# Antibody changes against a MoaD/ThiS family protein

The target is a MoaD/ThiS family protein from Parvularcula marina.

Target sequence: MLRVVLYGKFVDLAGEPDFALKLPQAEMSVEEVVSLIAETRGDLAVELGKESTRIAVNDVLDVTGPRLTDGDEIAFLPPVSGG

Starting antibody Fv, numbered sequentially along each chain: VH: DVQLQESGPSLVKPSQTLSLTCSVTGDIEDVLFDSWIRKFPGNRLEYMGYVINEKIKGYNPSLKSRISITRDTSKNQYYLDLNSVTTEDTATYYCANLDLDYWGQGTLVTVSA VL: DIVLTQSPATLSVTPGNSVSLSCRASQSVGTKLHWYQQKSHESPRLLIKFASELESGIPSRFSGSGSGTDFTLSINSVETEDFGMYFCQQAHNGLYTFGGGTKLEIK

Predicted starting complex, target first:
């Protein structure tokens, strides 16, 4: 299971601060994980896929090109949006 | 909108700890996270580090043994501590959000002259 | 560390003319390169994010281009309020670095 952690407005949009995601493959890119989320949570996935959305993988911010596997944690951080 | 403001001493003696506070106001959500940047004489900018929470934080390796960035979510305040300062730490210190699109006004800190 | 080299260090221009400022990265940063303006006694102001995306509220005479290691900030028809320092900043990893800056001054 991949642990998905949400911050800020993403918590409100999802209705929860985190959830577990079953990975259909041995490893996945961030883009593939967002697509998997979109299968059940389309509104959330749109926001998570924006360029302005930041990620941390296993507590490391802005990891470039991570390959996500079972037992990993990915956090999605929205920008600080005025209005 | 979000507003950030630095506060703390403008003069610190060598070997002491420089301590600054970033106060955050405005349309804040749970997502504003703090970064610290300093500008040296001669217009060089240095990113010092960030804090999101107890687990997700990072410090510039050149400062790693001397720097601590912490937060108090109940006060919407973030704190920079820089230990064992020298005159080379004289700079204007800014706090900013994680994406660096909101900046405080900056505070000049002089280490003993 | 990713080193950002800005050139020229100083650029003198008559208002109304156009200029380009260069930023070169020591290794690829993809499009994760941002541009800031800093006027005297002010805080840095974000102009361009992700190499080419104009920040809300920034005049359209500003534009950015490039990817990988070579980036350009362009100002069409420089206005008197545009004089000051310009910095590039990489966001390729979580510990950012800044370029040394270009000073834009009146000719």
């Amino acid at each position: 299971m991949l642990r998905v952690v949400l911050y800020g407005k993403f918590v409100d949009l999802a209705g929860e601060p985190d959830f577990a995601l079953k990975l259909p493959q041995a490893e996945m890119s961030v883009e593939e994980v967002v697509s998997l989320i979109a299968e059940t949570r389309g509104d959330l996935a749109v926001e998570l896929g924006k360029e302005s959305t930041r990620i941390a993988v296993n507590d490391v911010l802005d990891v470039t090109g991570p390959r996500l596997t079972d037992g990993d944690e990915i956090a999605f951080l929205p920008p600080v949006s005025g209005g | 909108d979000v507003q950030l403001q630095e506060s703390g001493p403008s003069l610190v003696k060598p070997s002491q700890t420089l301590s600054l506070t970033c106060s955050v106001t405005g349309d804040i959500e749970d997502v504003l996270f703090d970064s610290w940047i300093r500008k040296f004489p001669g217009n060089r900018l240095e990113y010092m580090g960030y804090v999101i929470n107890e687990k997700i934080k990072g410090y510039n390796p050149s400062l790693k043994s001397r720097i601590s960035i912490t937060r108090d979510t109940s006060k919407n305040q973030y704190y920079l501590d820089l230990n064992s300062v020298t005159t080379e730490d004289t700079a204007t210190y800014y706090c900013a959000n994680l994406d660096l699109d909101y900046w405080g006004q900056g505070t000049l800190v002089t280490v003993s002259a | 560390d990713i080193v950002l080299t800005q050139s020229p260090a100083t650029l003198s221009v008559t208002p109304g003319n156009s200029v380009s400022l260069s930023c070169r990265a020591s290794q690829s940063v993809g499009t994760k390169l941002h541009w800031y303006q800093q006027k005297s006694h002010e805080s840095p102001r974000l102009l361009i994010k992700f190499a080419s995306e104009l920040e809300s509220g920034i005049p359209s005479r500003f534009s950015g281009s490039g990817s990988g290691t070579d980036f350009t900030l362009s100002i069409n028809s420089v206005e008197t309020e545009d004089f000051g320092m310009y910095f590039c900043q990489q966001a390729h990893n979580g510990l950012y670095t800044f370029g040394g800056g270009t000073k834009l001054e009146i000719k």

All structures and binding effects described here come from computation, and none has been measured.

## Trial 1

Should heavy E29V go into the affinity-maturation round?

It is optional, as predicted binding is about the same. Neither glutamate nor valine at this CDR-H1 position touches the target steadily, which may be why the charge is dispensable. Elsewhere, heavy Ile28 gains contact with target Ser81, and heavy Leu98 loses its backbone hydrogen bond to target Arg54. The starting design remains the template.

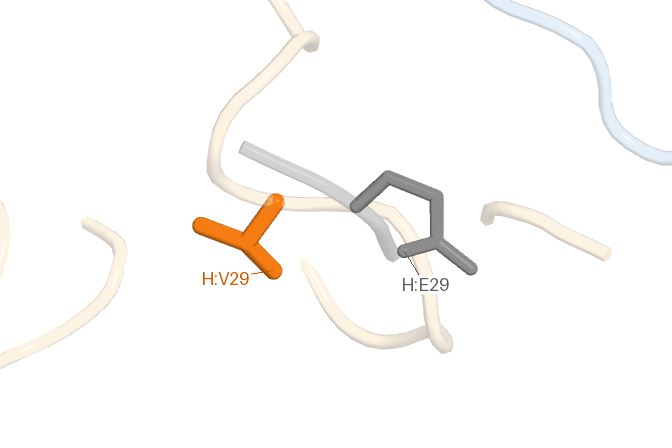
Heavy E29V, with the old side chain (gray) overlaid on the new (orange) in the new pose; target residues, blue in these close-ups, are too distant to appear. Here and below, any dashes link polar atoms that lie close in one sampled model; the text counts only contacts that most of the models share.

## Trial 2

Which tag fits heavy F33I with light F50L: better, worse or tie?

Worse, by prediction, so both are dropped. In CDR-H1, heavy Phe33 lies against target Tyr7 and Leu77, whereas isoleucine only grazes target Leu77 and Val80. In CDR-L2, light Leu50 keeps phenylalanine's contact with target Glu51. Losing the broad heavy Phe33 ring is a plausible cause, though neither change is tested alone.

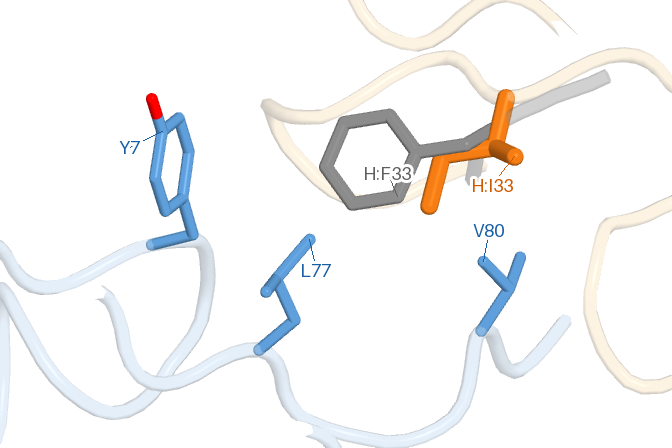
Heavy F33I with target Tyr7, Leu77 and Val80.

## Trial 3

Is heavy E29V/V31E a stronger or weaker binder than the template?

Stronger, in the prediction, and it becomes the template. Heavy Val29 still makes no steady contact. Heavy Val31, also in CDR-H1, packs against target Tyr7, Gly8 and Pro78, while glutamate retains only Gly8. Since E29V alone is neutral, V31E probably supplies the gain, at least alongside Val29, but the contacts do not show why.

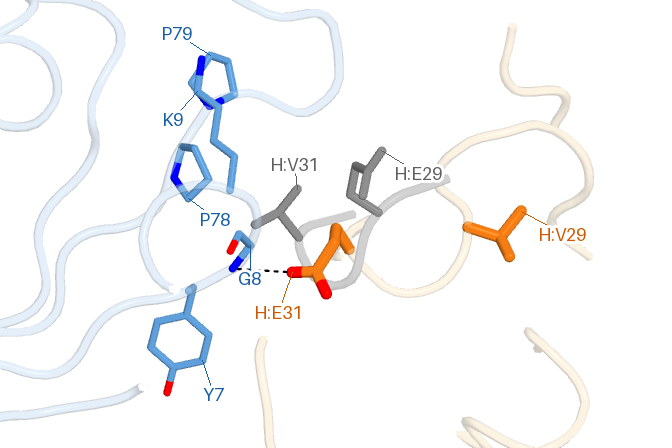
Heavy E29V/V31E with target Tyr7, Gly8, Lys9, Pro78 and Pro79.

## Trial 4

Does heavy I28L lose or gain affinity relative to the template?

It gains predicted affinity and is carried forward. Isoleucine at this CDR-H1 position only brushes target Val80, while leucine packs against Val80 and Ser81. Heavy Leu32 loses its packing on target Val80, but heavy Glu31 now meets that residue and hydrogen-bonds to target Ser81, including its backbone. Leucine branches farther from the main chain, which may fit the loop better against the target's tail.

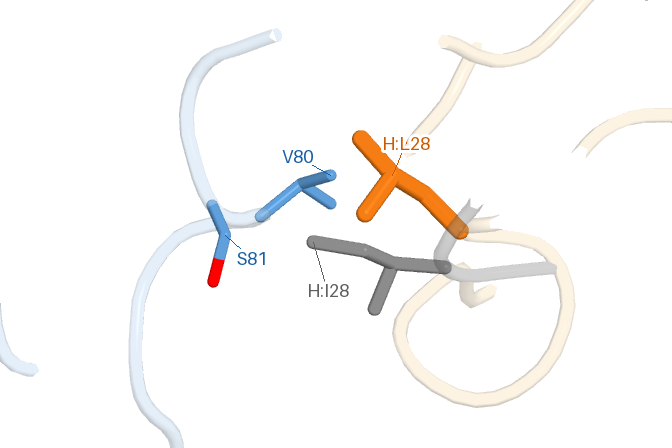
Heavy I28L with target Val80 and Ser81.

## Trial 5

Does light H92L/N93T leave binding unchanged?

No, predicted binding goes up, and both changes join the template. In CDR-L3, light His92 rests on target Thr64, whereas leucine only skims target Asp62 and Thr64. Light Asn93 grazes both, and threonine only Asp62. However, light Gly94 gains a backbone hydrogen bond to target Asp62, and light Tyr96 now packs against target Arg54. The pair may help by repositioning these neighbors.

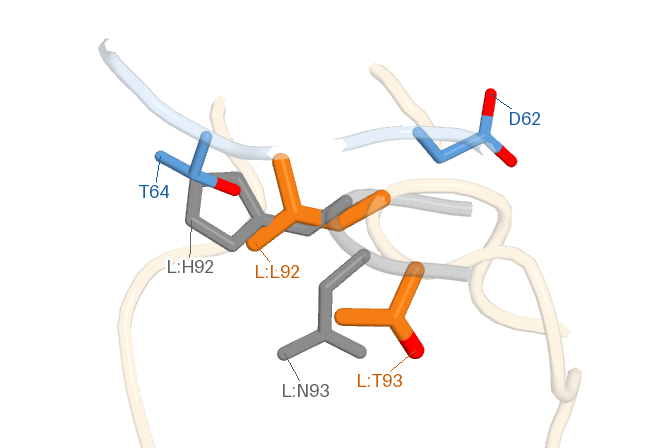
Light H92L/N93T with target Asp62 and Thr64.

## Trial 6

Does heavy E31S/I56E compromise binding?

Yes, predicted binding falls sharply, and the template stands. Heavy Glu31 holds target Val80 and Ser81, while heavy Ile56 in CDR-H2 packs against target Ala56 and Asp59. The variant cannot be placed reliably, so its contacts are unknown. Serine may be too short to reach target Ser81, and the new glutamate may repel target Asp59.

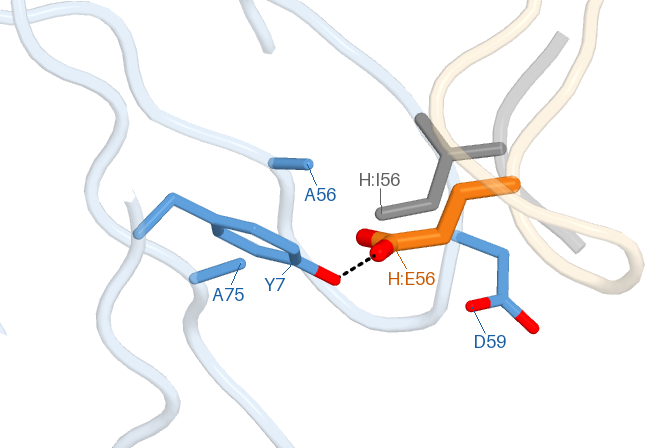
Heavy I56E with target Tyr7, Ala56, Asp59 and Ala75.

## Trial 7

Should heavy L32M go into the affinity-maturation round?

It is optional, since modelled binding seems unaffected. Leucine and methionine at this CDR-H1 position both just brush target Val80, so exchanging these similar nonpolar side chains probably matters little. The template keeps leucine.

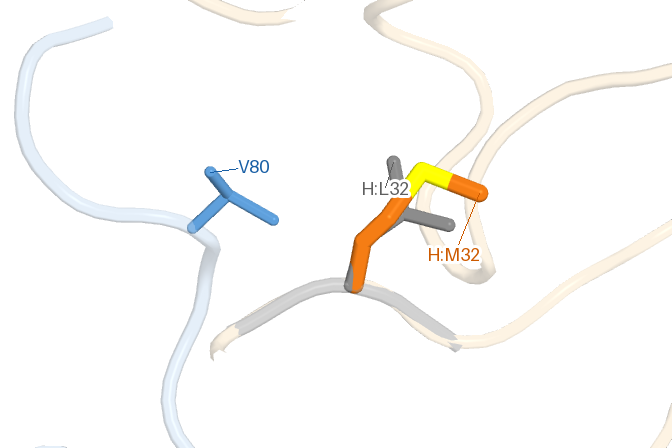
Heavy L32M with target Val80.

## Trial 8

Is heavy D34F best tagged better, worse or tie?

Worse, as computed, so aspartate stays. Neither side chain at this CDR-H1 position contacts the target steadily. Yet heavy Leu28 loses target Val80 and Ser81, and heavy Glu31 loses its hydrogen bond to the target Ser81 backbone, although heavy Leu32 regains Val80. The bulky ring may disturb the loop's shape.

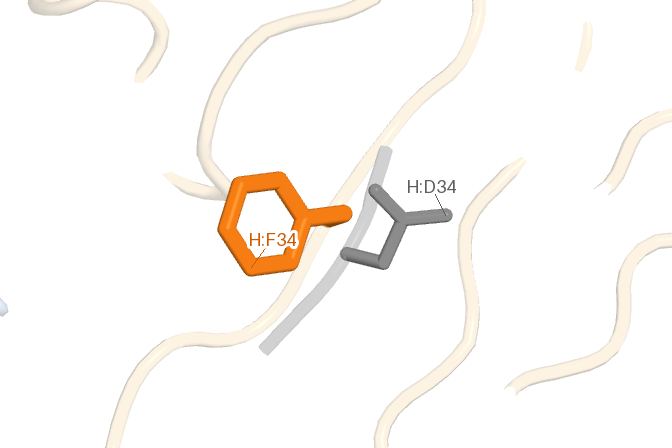
Heavy D34F, with no target residue near enough to draw.

## Trial 9

Does heavy E31L with light T31G bind more strongly or more weakly than the template?

More weakly, by prediction, and neither is kept. Heavy Leu31 touches target Gly8 but gives up glutamate's contact with target Val80 and hydrogen bonds to Ser81. Heavy Leu28 also loses target Ser81. In CDR-L1, glycine removes the hydrogen bond from light Thr31 to target Glu51. Either loss of a polar side chain could be responsible.

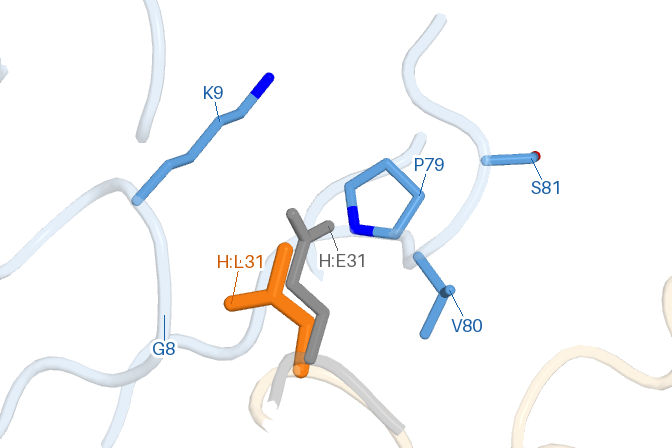
Heavy E31L with target Gly8, Lys9, Pro79, Val80 and Ser81.

## Trial 10

Could you say whether light G94E loses or gains affinity?

It loses predicted affinity, so glycine stays. Glutamate at this CDR-L3 position packs against target Leu61, but the backbone hydrogen bond to target Asp62 disappears. That bond may depend on glycine's small size or flexibility, and a negative charge near Asp62 could add to the cost.

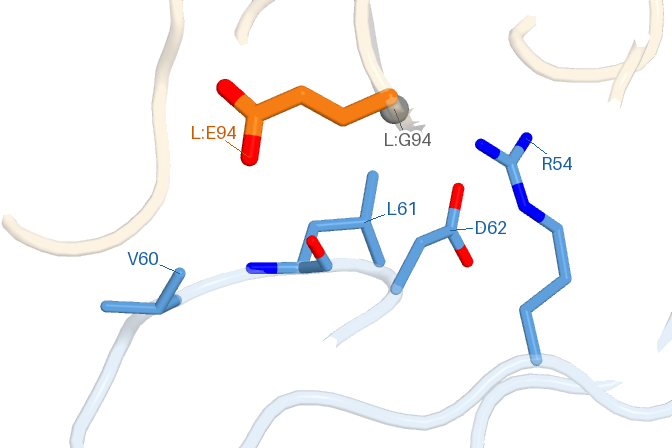
Light G94E with target Arg54, Val60, Leu61 and Asp62.

## Trial 11

Does light L95I leave binding unchanged?

Yes, it is essentially unchanged in the prediction. Neither isomer at this CDR-L3 position makes steady target contact, so the different branching probably has little to affect. The template retains leucine.

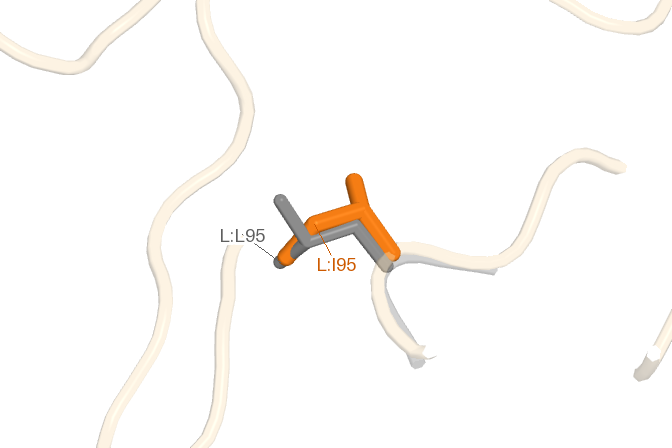
Light L95I, with no target residue in drawing range.

## Trial 12

Is binding compromised by light F50Y/G94Q?

Yes, the predicted loss is large, and the pair is discarded. Light Phe50 covers target Glu51 and Ser52, but tyrosine keeps only Glu51. Light Gln94 packs against target Leu61 and Asp62 without glycine's backbone hydrogen bond. Light Thr93 and Tyr96 form hydrogen bonds to target Asp62 instead, while Tyr96 stops packing on target Arg54. Glutamine is neutral, hinting that bulk itself is unwelcome here, though F50Y may share the blame.

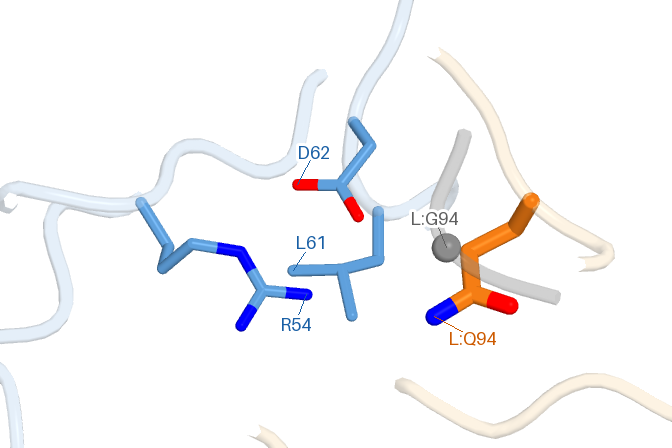
Light G94Q with target Arg54, Leu61 and Asp62.

## Trial 13

Should light Y96S go into the affinity-maturation round?

Yes, it is predicted to boost binding, and it enters the template. In CDR-L3, light Tyr96 packs against and hydrogen-bonds to target Arg54, whereas serine makes no steady target contact. The contacts do not explain the gain; perhaps the smaller side chain relieves crowding.

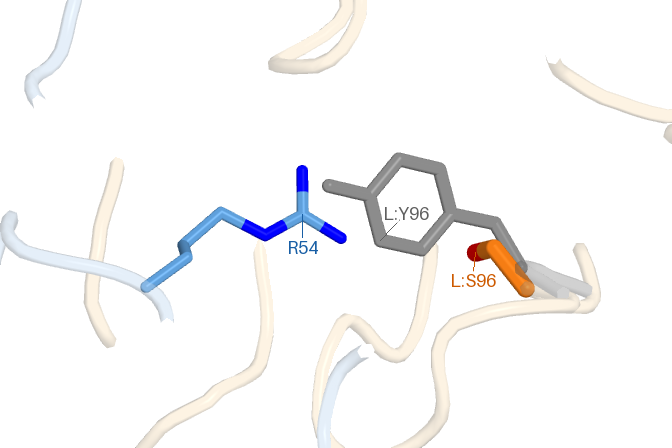
Light Y96S with target Arg54.

## Trial 14

Which tag suits heavy I52N with light K32F: better, worse or tie?

Worse, by a wide predicted margin, so the template holds. Heavy Ile52 in CDR-H2 sits against target Tyr7, Leu61 and Leu77, while light Lys32 in CDR-L1 grazes target Glu51. No dependable binding arrangement emerges for the variant. Polar asparagine probably suits that hydrophobic patch poorly, but removing a positive charge near target Glu51 may also matter.

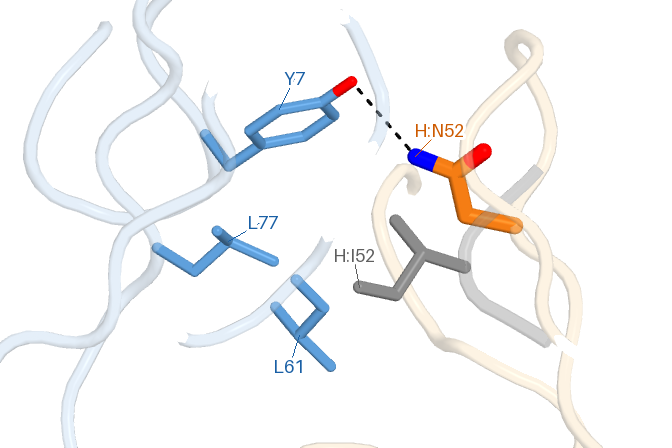
Heavy I52N with target Tyr7, Leu61 and Leu77.

## Trial 15

Is light G94L a stronger or weaker binder than the template?

Much weaker, by prediction, and it is set aside. Light Gly94 hydrogen-bonds through its backbone to target Asp62, while the leucine variant's position on the target is uncertain. Acidic, polar and nonpolar replacements have now all appeared in weaker designs, suggesting that this spot needs glycine's compactness or backbone freedom.

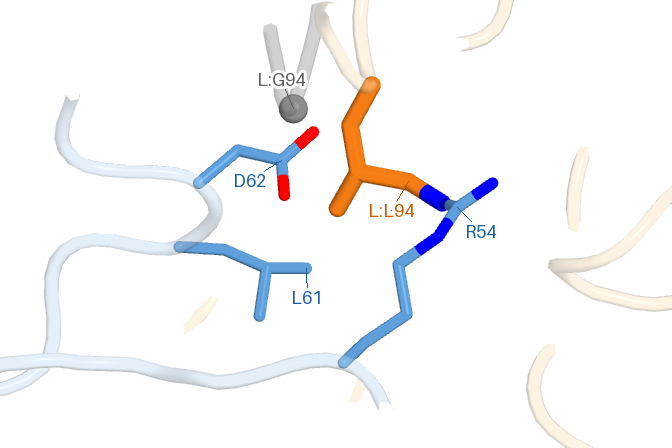
Light G94L with target Arg54, Leu61 and Asp62.

## Trial 16

Does heavy Y50E/L98D lose or gain affinity relative to the template?

It loses a great deal of predicted affinity and is not kept. In CDR-H2, heavy Glu50 preserves tyrosine's contact with target Leu61 and adds a salt bridge to target Arg54. In CDR-H3, heavy Leu98 packs against both and has a backbone hydrogen bond to Arg54 in this template, but aspartate touches target Val80 instead. The antibody shifts, pulling heavy Leu28 and Glu31 off target Val80. The salt bridge apparently cannot offset the lost packing and the cost of bringing charges to a partly nonpolar surface.

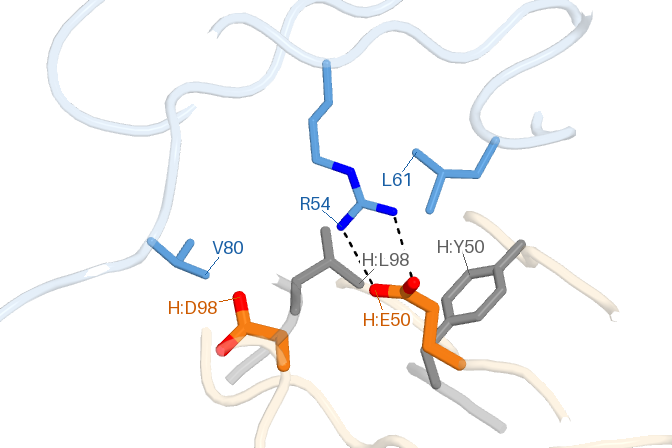
Heavy Y50E/L98D with target Arg54, Leu61 and Val80.

## Trial 17

Does light F50D leave binding unchanged?

No, modelled binding goes down, so phenylalanine stays. Its ring lies against target Glu51 and Ser52, whereas aspartate makes no steady contact, and light Thr31 loses its hydrogen bond to target Glu51. A short acidic side chain probably both covers less surface and repels that glutamate.

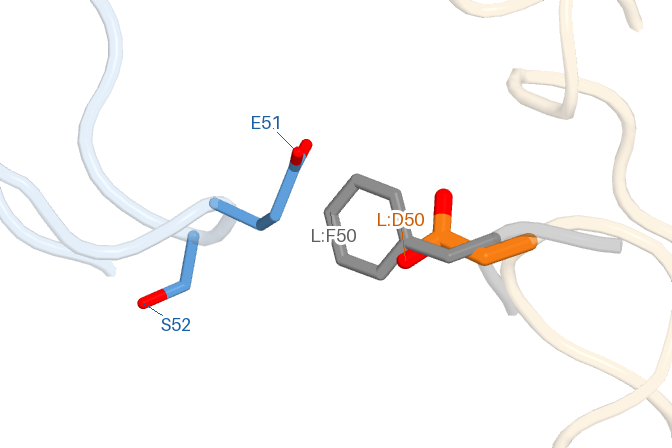
Light F50D with target Glu51 and Ser52.

## Trial 18

Does heavy I52V compromise binding?

No, predicted binding is about intact, and the template keeps isoleucine. Valine still packs against target Leu77, though it no longer reaches target Tyr7 or Leu61. Nonpolar character may matter more here than full reach.

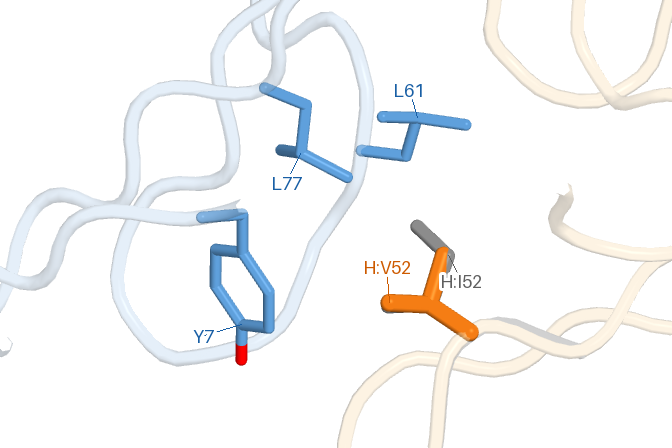
Heavy I52V with target Tyr7, Leu61 and Leu77.

## The final design

The best design carries heavy I28L/E29V/V31E and light H92L/N93T/Y96S. It is predicted to bind far better than the start, with a confidently modelled interface.

Final sequence: VH: DVQLQESGPSLVKPSQTLSLTCSVTGDLVDELFDSWIRKFPGNRLEYMGYVINEKIKGYNPSLKSRISITRDTSKNQYYLDLNSVTTEDTATYYCANLDLDYWGQGTLVTVSA VL: DIVLTQSPATLSVTPGNSVSLSCRASQSVGTKLHWYQQKSHESPRLLIKFASELESGIPSRFSGSGSGTDFTLSINSVETEDFGMYFCQQALTGLSTFGGGTKLEIK

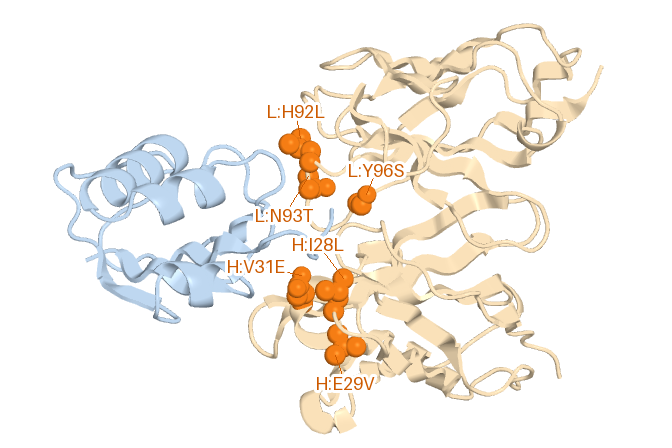
The final complex, with the target pale blue, the antibody pale orange and side chains that differ from the start as orange spheres.

## What this target wants

The predictions favor nonpolar cover for target Tyr7, Leu61 and Leu77, supplied by heavy Phe33, Tyr50, Leu98 and Ile52, where valine also serves. At the target's tail, they favor heavy Leu28 against Val80 and heavy Glu31 hydrogen-bonded to Ser81. Salt bridges from heavy Lys55 to target Asp59 and heavy Asp99 to target Arg54 are also present, though untested.

On the light chain, the predictions favor Phe50 over target Glu51 and Ser52, with Thr31 hydrogen-bonded to Glu51. In CDR-L3, they favor the Leu92/Thr93 pair, Gly94 with its backbone bond to target Asp62, and serine over tyrosine at 96.

They disfavor replacing light Gly94, an acid at light 50 and a bulky ring at heavy 34. Acidic or polar replacements at heavy 50, 52, 56 and 98 also look risky, although that evidence comes only from paired changes.